The target is a CspA family cold shock protein from Actinomycetes.

Target sequence: MTQGTVKWFSGAKGFGFITPAGGGRDLFVHHSEVQDYDFTGLADNLAVEFEVSEGQKGPQAKSVRVL

The binder, a nanobody, starts as: QVQLQESGGGLVQAGGSLTLSCAVSGLTSDDYVIGWFRQAPGKEREFVAAIFLIGGITYYTDSVKGRFTISRDNAKNTVFLQMNSLKPEDTAVYYCAALDITRGYGWVEASAYAYWGQGTQVTVSS

Predicted structure:
């Protein structure tokens, strides 16, 4: 599991980006990967824990949990 | 309707550089990824690089990391691919394409892109 913060997230569009705490590239996150997502979005700078995926869709944050 | 037009291809010696341009028109929002793909003869179209228009976040395939840079001129709706340290294996037709991220988000998959330019040839001689 990796930690980071929400860079920005659009509740209307259902996606955003997470900045990993240890550095590296920002990671795309789709709302379907956010645990207990309530469809109102995620606030900027919210602390999160997640797994990094390097699949065929590109690098993404998966299993995202708000801390 | 989204339209894309590539330019800047040509013949270059190995170790050389080229800048490709993709003129993009018809965008109604920033909800697009602009991607560069390339296709060598007899091969499938492969992902090269992408830029998310919202936020400017970029991704590259491993074989071009450190050599290629994708960027955008927001004022002119033009996306660039700066290609440095070119190798003969970079020879291909290069395409730019647009993906509406609200309809899908597999930006490394050519099948996710709905709009395509006609391509520009890059040839790298040894």
């Amino acid at each position: 599991m990796t930690q980071g913060t929400v860079k920005w997230f659009s509740g209307a569009k259902g996606f955003g980006f997470i900045t990993p705490a240890g550095g590296g590239r920002d990671l795309f996150v789709h709302h379907s990967e956010v645990q207990d997502y309530d469809f109102t979005g995620l606030a900027d700078n919210l602390a999160v824990e997640f797994e990094v995926s390097e699949g065929q869709k590109g690098p993404q944050a998966k299993s995202v949990r708000v801390l | 309707q989204v339209q894309l037009q590539e330019s800047g291809g040509g013949l270059v010696q190995a170790g050389g550089s080229l800048t490709l341009s993709c003129a993009v028109s018809g965008l109604t929002s920033d909800d697009y990824v602009i991607g560069w793909f390339r296709q060598a003869p007899g091969k499938e179209r492969e992902f090269v690089a992408a830029i998310f228009l919202i936020g400017g976040i970029t991704y590259y395939t491993d074989s071009v990391k450190g050599r290629f840079t994708i960027s955008r001129d927001n004022a002119k709706n033009t996306v660039f691919l700066q290609m440095n340290s070119l190798k003969p294996e970079d020879t291909a037709v290069y395409y730019c394409a647009a993906l509406d991220i609200t309809r899908g988000y597999g930006w490394v998959e050519a099948s996710a892109y709905a709009y395509w330019g006609q391509g520009t040839q890059v040839t790298v001689s040894s």

The site spans strands bearing Trp8, Phe15, Phe17, Phe28 and His30, and loops containing Lys13, Arg25, Asp26 and Gln56 through Pro59. Numbering is sequential along each chain, not by antibody convention. All structures and binding effects are computed, and none has been tested experimentally. Each design is compared with the parent sequence, the best so far.

## Design 1

Isoleucine 54 to threonine, glycine 55 to asparagine and glycine 106 to leucine come together. Ile54 touches target Trp8, Gly55 has no steady partner, and Gly106 grazes target Lys57. The predicted outcome for target engagement is a large loss. No reliable pose emerges, and no single mutation can be blamed.

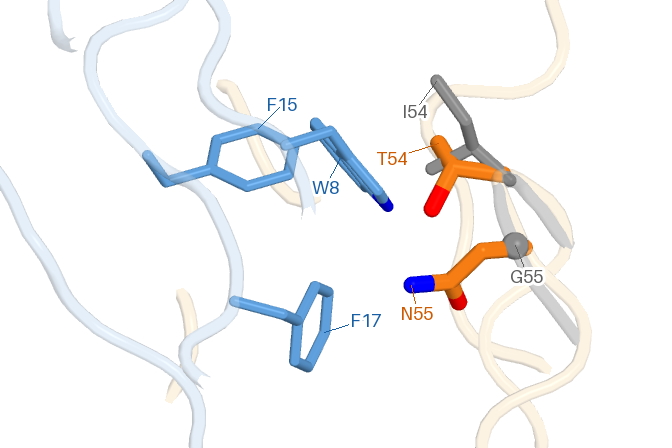
Isoleucine 54 to threonine and glycine 55 to asparagine on the parent pose, old side chains gray, new orange, and target Trp8, Phe15 and Phe17 blue. Throughout, dashed lines are the polar contacts of just the one model drawn; the text goes by what most predictions agree on, which may be fewer bonds.

## Design 2

Aspartate 31 to tryptophan replaces CDR1's salt bridge to target Lys13. Predicted affinity declines from the parent sequence. The pose is uncertain, but losing the charge pair plausibly contributes.

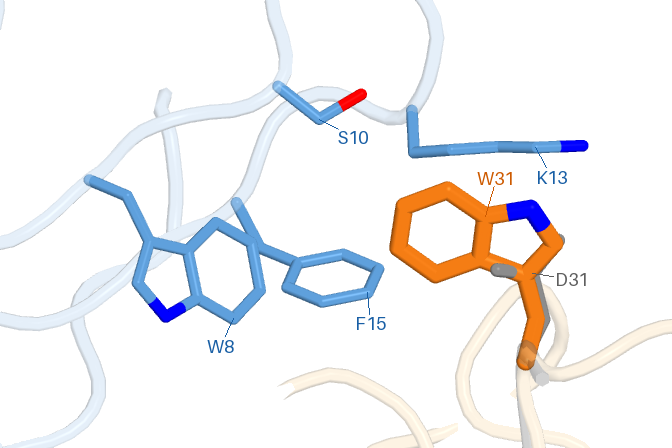
Aspartate 31 to tryptophan, with target Trp8, Lys13 and Phe15.

## Design 3

Isoleucine 57 to threonine alters a CDR2 contact with target Phe17 and Asp26. The computed verdict is essentially unchanged binding, so the parent stays. Thr57 keeps only Phe17; new backbone hydrogen bonds from binder Thr58 and Tyr105 to target Arg25 and Gln60 may compensate.

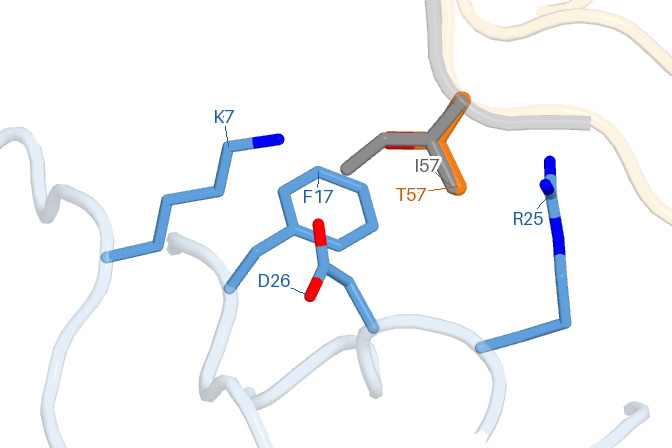
Isoleucine 57 to threonine, with target Phe17, Arg25 and Asp26.

## Design 4

Glycine 55 to isoleucine changes a CDR2 position without steady contacts. The predicted outcome is improved engagement, and this becomes the parent sequence. Ile55 rests against target Trp8 and Phe17, while binder Ile54, Ile57 and Tyr59 gain packing against target Lys13, Lys7 and Asp26, respectively. The added hydrocarbon probably shields exposed aromatic rings from water.

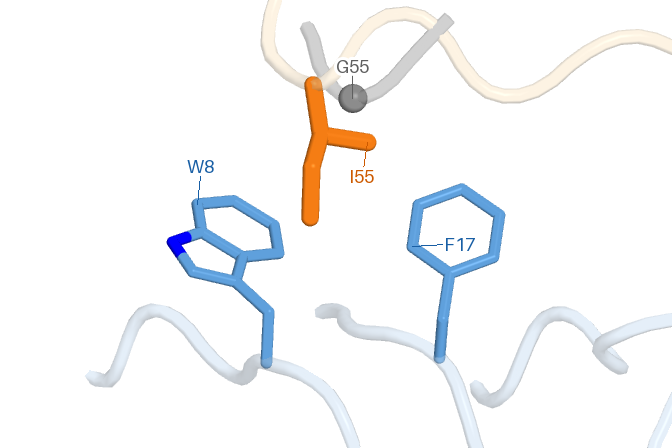
Glycine 55 to isoleucine, with target Trp8 and Phe17.

## Design 5

Isoleucine 101 to valine shortens a CDR3 residue touching target Phe15 and Phe28. Modelled affinity is about level with the parent sequence, which is retained. Binder Tyr59 loses target Arg25, but valine still reaches both rings, suggesting the extra carbon is dispensable.

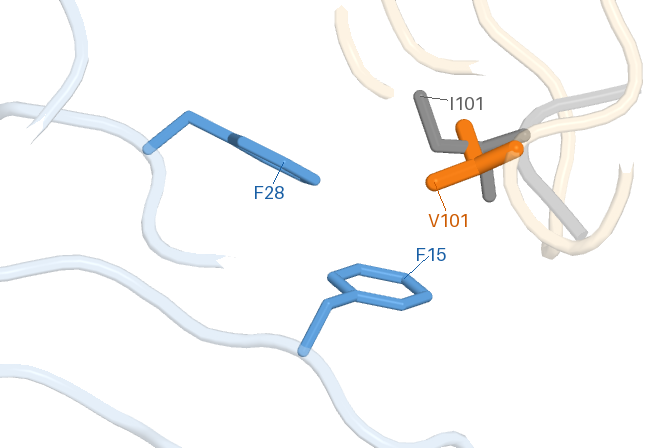
Isoleucine 101 to valine, with target Phe15 and Phe28.

## Design 6

This design combines isoleucine 54 to glutamine, isoleucine 57 to valine and glycine 106 to leucine. Ile54 touches target Trp8 and Lys13; Ile57 touches target Lys7, Phe17 and Asp26; Gly106 brushes target Lys57. The predicted verdict is greatly reduced binding. Gln54 keeps only Trp8 and Val57 only Phe17, while Leu106 lies against Lys57. Thinner packing, here and elsewhere, may explain the combined loss.

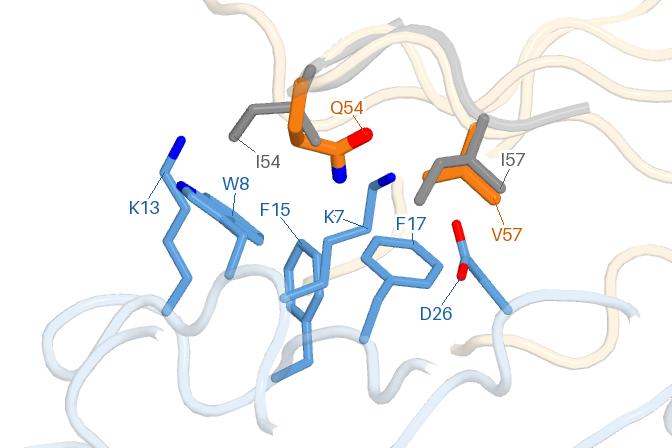
Isoleucine 57 to valine and isoleucine 54 to glutamine, with target Trp8, Lys13 and Phe17.

## Design 7

The mutations are isoleucine 55 to serine, tyrosine 105 to isoleucine and valine 108 to threonine. Ile55 covers target Trp8 and Phe17; Tyr105 meets target Phe28, His30 and Gln60; Val108 lines target Gln56 through Gly58. The expected outcome is a large loss of engagement. Without a dependable pose, contacts cannot explain it.

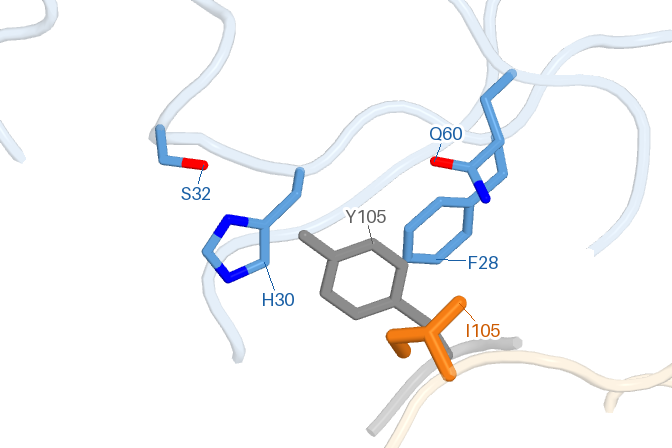
Tyrosine 105 to isoleucine, with target Phe28, His30 and Gln60.

## Design 8

Tryptophan 107 to tyrosine changes a CDR3 ring touching target Phe28, Gly58, Pro59 and Gln60. Computed affinity falls below the parent's. Tyr107 hydrogen bonds to the Pro59 backbone but packs against Gly58 alone. The bond apparently cannot replace tryptophan's broad surface.

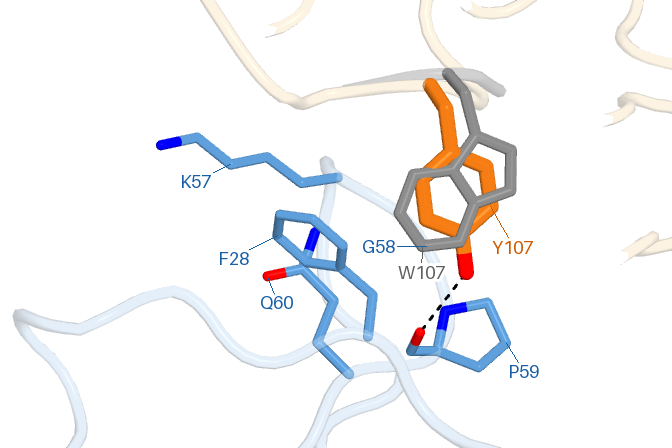
Tryptophan 107 to tyrosine, with target Phe28, Gly58 and Pro59.

## Design 9

Tyrosine 59 to leucine replaces a CDR2 residue that touches target Phe17, Arg25, Asp26 and Pro59 and hydrogen bonds to the Asp26 backbone. The modelled verdict is sharply reduced binding. Leucine retains only Arg25 and Pro59, and binder Phe52 loses target Phe28. Both ring and hydroxyl probably matter.

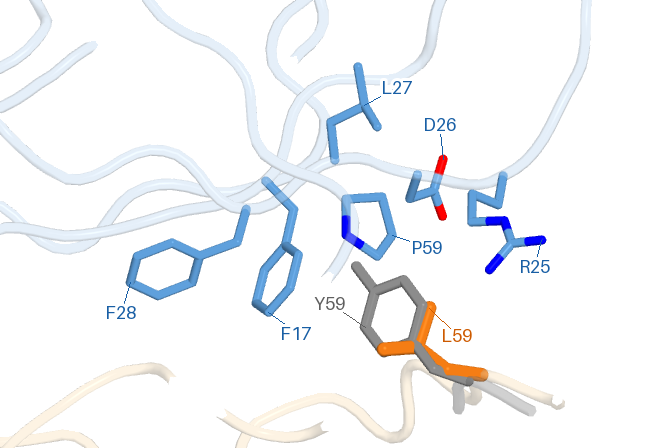
Tyrosine 59 to leucine, with target Arg25, Asp26 and Pro59.

## Design 10

Tyrosine 59 to glutamine revisits that ring and its bond to target Asp26. The predicted outcome for engagement is a loss. Glutamine preserves the hydrogen bond without the packing. Its milder decline than leucine's suggests the bond is valuable but insufficient.

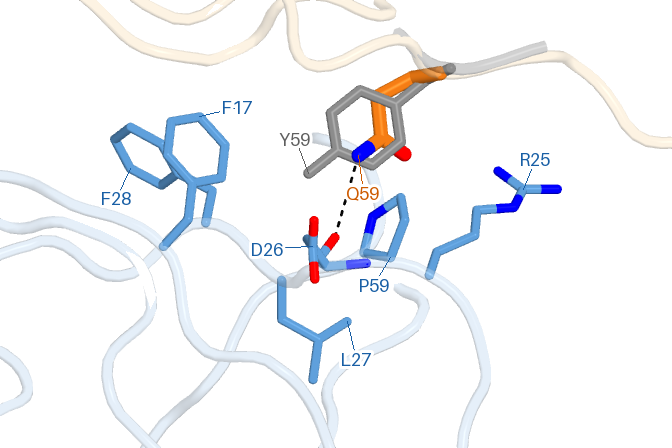
Tyrosine 59 to glutamine, with target Phe17, Asp26 and Pro59.

## Design 11

Phenylalanine 52, isoleucine 55 and isoleucine 101 each change to glutamine. Between them, they cover target Trp8, Phe15, Phe17 and Phe28. Expected affinity drops far below the parent's. No trustworthy pose results; polar amides, costly to strip of water, probably suit this aromatic face poorly.

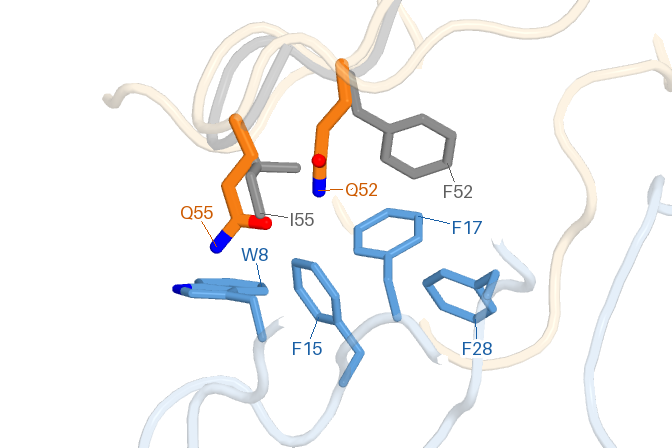
Isoleucine 55 and phenylalanine 52 to glutamine on the parent pose, with target Trp8, Phe17 and Phe28.

## Design 12

Isoleucine 57 to phenylalanine enlarges the residue touching target Lys7, Phe17 and Asp26. The computed verdict is much weaker binding. Phe57 keeps only Phe17. Although binder Tyr105 gains target Lys57, Tyr59 loses its bond and packing with target Asp26, and Trp107 loses target Phe28. The bulkier ring seems to unsettle other contacts.

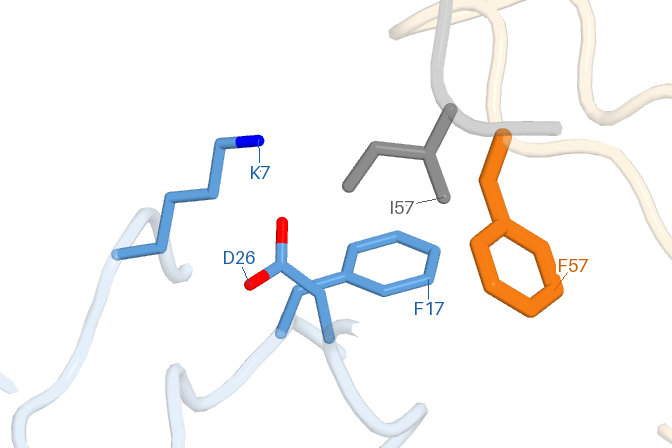
Isoleucine 57 to phenylalanine, with target Lys7, Phe17 and Asp26.

## Design 13

CDR3 receives valine 108 to threonine, alanine 112 to aspartate and alanine 114 to lysine. Val108 lines target Gln56 through Gly58; neither alanine has a steady partner. The modelled outcome is improved engagement, and all three mutations enter the parent sequence.

Thr108 hydrogen bonds to the target backbone at Gln56 and Gly58, Asp112 forms a salt bridge with target Lys57, and binder Trp107 gains a backbone hydrogen bond with that lysine. Lys114 makes no steady contact. A better polar match to the loop probably helps, though no mutation is isolated.

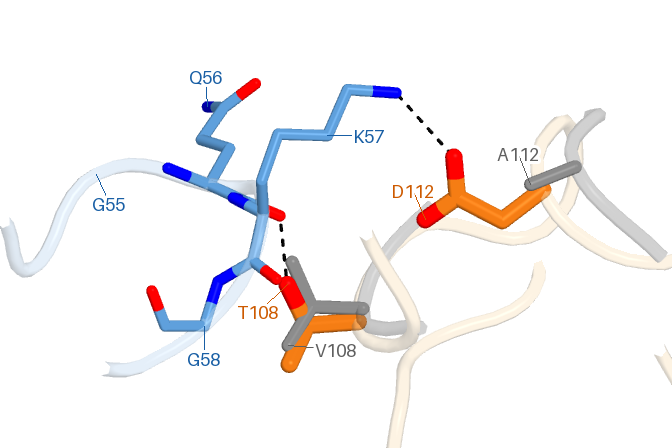
Valine 108 to threonine and alanine 112 to aspartate, with target Gln56, Lys57 and Gly58.

## Design 14

Tryptophan 107 to methionine replaces the ring spanning target Phe28 and Gly58 through Gln60. Predicted affinity declines steeply from the parent sequence. Met107 keeps only the backbone bond with target Lys57, and binder Ile101 loses target Phe28. A flexible chain apparently cannot fill the ring's space.

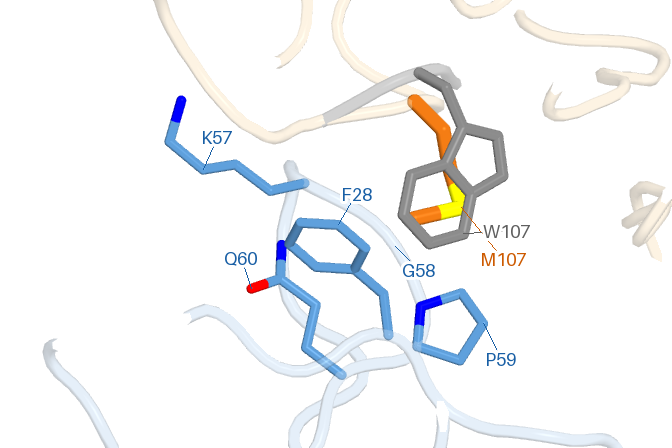
Tryptophan 107 to methionine, with target Phe28, Lys57 and Pro59.

## Design 15

Aspartate 31 to tryptophan accompanies glycine 106 to aspartate and tryptophan 107 to serine. Asp31 pairs with target Lys13, Gly106 skims target Lys57 and Gln60, and Trp107 spans target Phe28 and the nearby loop. The predicted verdict is greatly reduced binding. The nanobody docks differently: Trp31 meets target Phe17, Asp26, Phe28, Gly58 and Pro59, while Asp106 and Ser107 lack steady contacts. Trp31 may be occupying surface vacated by Trp107, without restoring the interface.

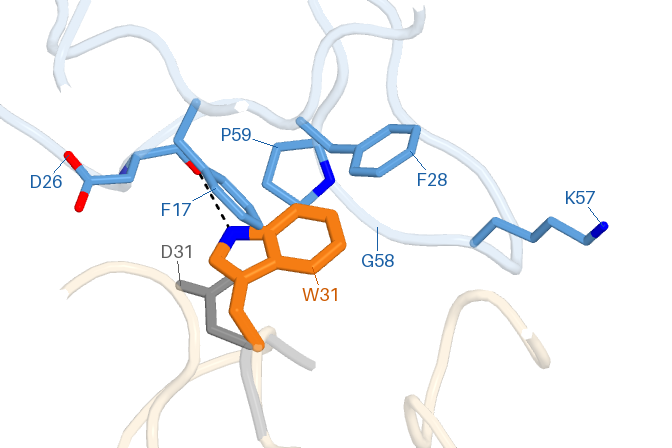
Aspartate 31 to tryptophan, the parent overlaid on the new pose, with target Phe17, Phe28 and Pro59.

## Design 16

Isoleucine 55 to leucine and isoleucine 101 to leucine join threonine 108 to valine. Ile55 touches target Trp8 and Phe17, Ile101 touches target Phe15 and Phe28, and Thr108 bonds to the target's loop backbone. The computed outcome is a large loss of engagement. Leu55 keeps only Trp8, Leu101 only Phe15, and Val108 packs without those hydrogen bonds. Altered branching and the missing hydroxyl may both contribute.

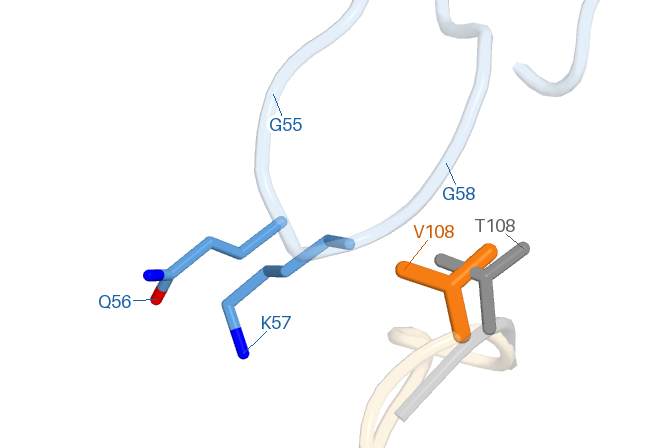
Threonine 108 to valine, with target Gln56, Lys57 and Gly58.

## What the predictions favor

Design 13 is best overall, carrying glycine 55 to isoleucine, valine 108 to threonine, alanine 112 to aspartate and alanine 114 to lysine. Its predicted binding is far better than the starting nanobody's, with moderate confidence in the interface.

Final sequence: QVQLQESGGGLVQAGGSLTLSCAVSGLTSDDYVIGWFRQAPGKEREFVAAIFLIIGITYYTDSVKGRFTISRDNAKNTVFLQMNSLKPEDTAVYYCAALDITRGYGWTEASDYKYWGQGTQVTVSS

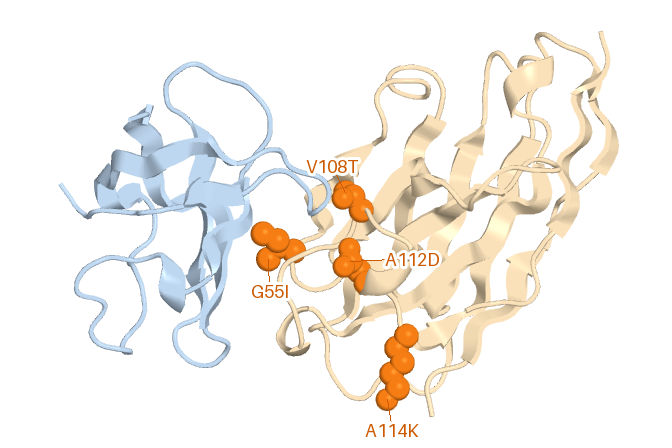
The final complex, target pale blue and binder pale orange, with mutated side chains as orange spheres.

The predictions favor hydrophobic cover over the target's aromatic face, supplied by binder Phe52, Ile54, Ile55, Ile101 and Tyr105. Valine also serves at 101, and position 57 accepts isoleucine or threonine. Binder Tyr59, combining packing with a hydrogen bond, and the broad Trp107 outperform every replacement tried.

Around that core, they favor polar partners: binder Asp31 for target Lys13 and, supported only in combination, Thr108 for the loop backbone and Asp112 for target Lys57. They disfavor a bulky ring at binder position 57, smaller side chains at 59 or 107, tryptophan at 31, and making several core residues polar at once.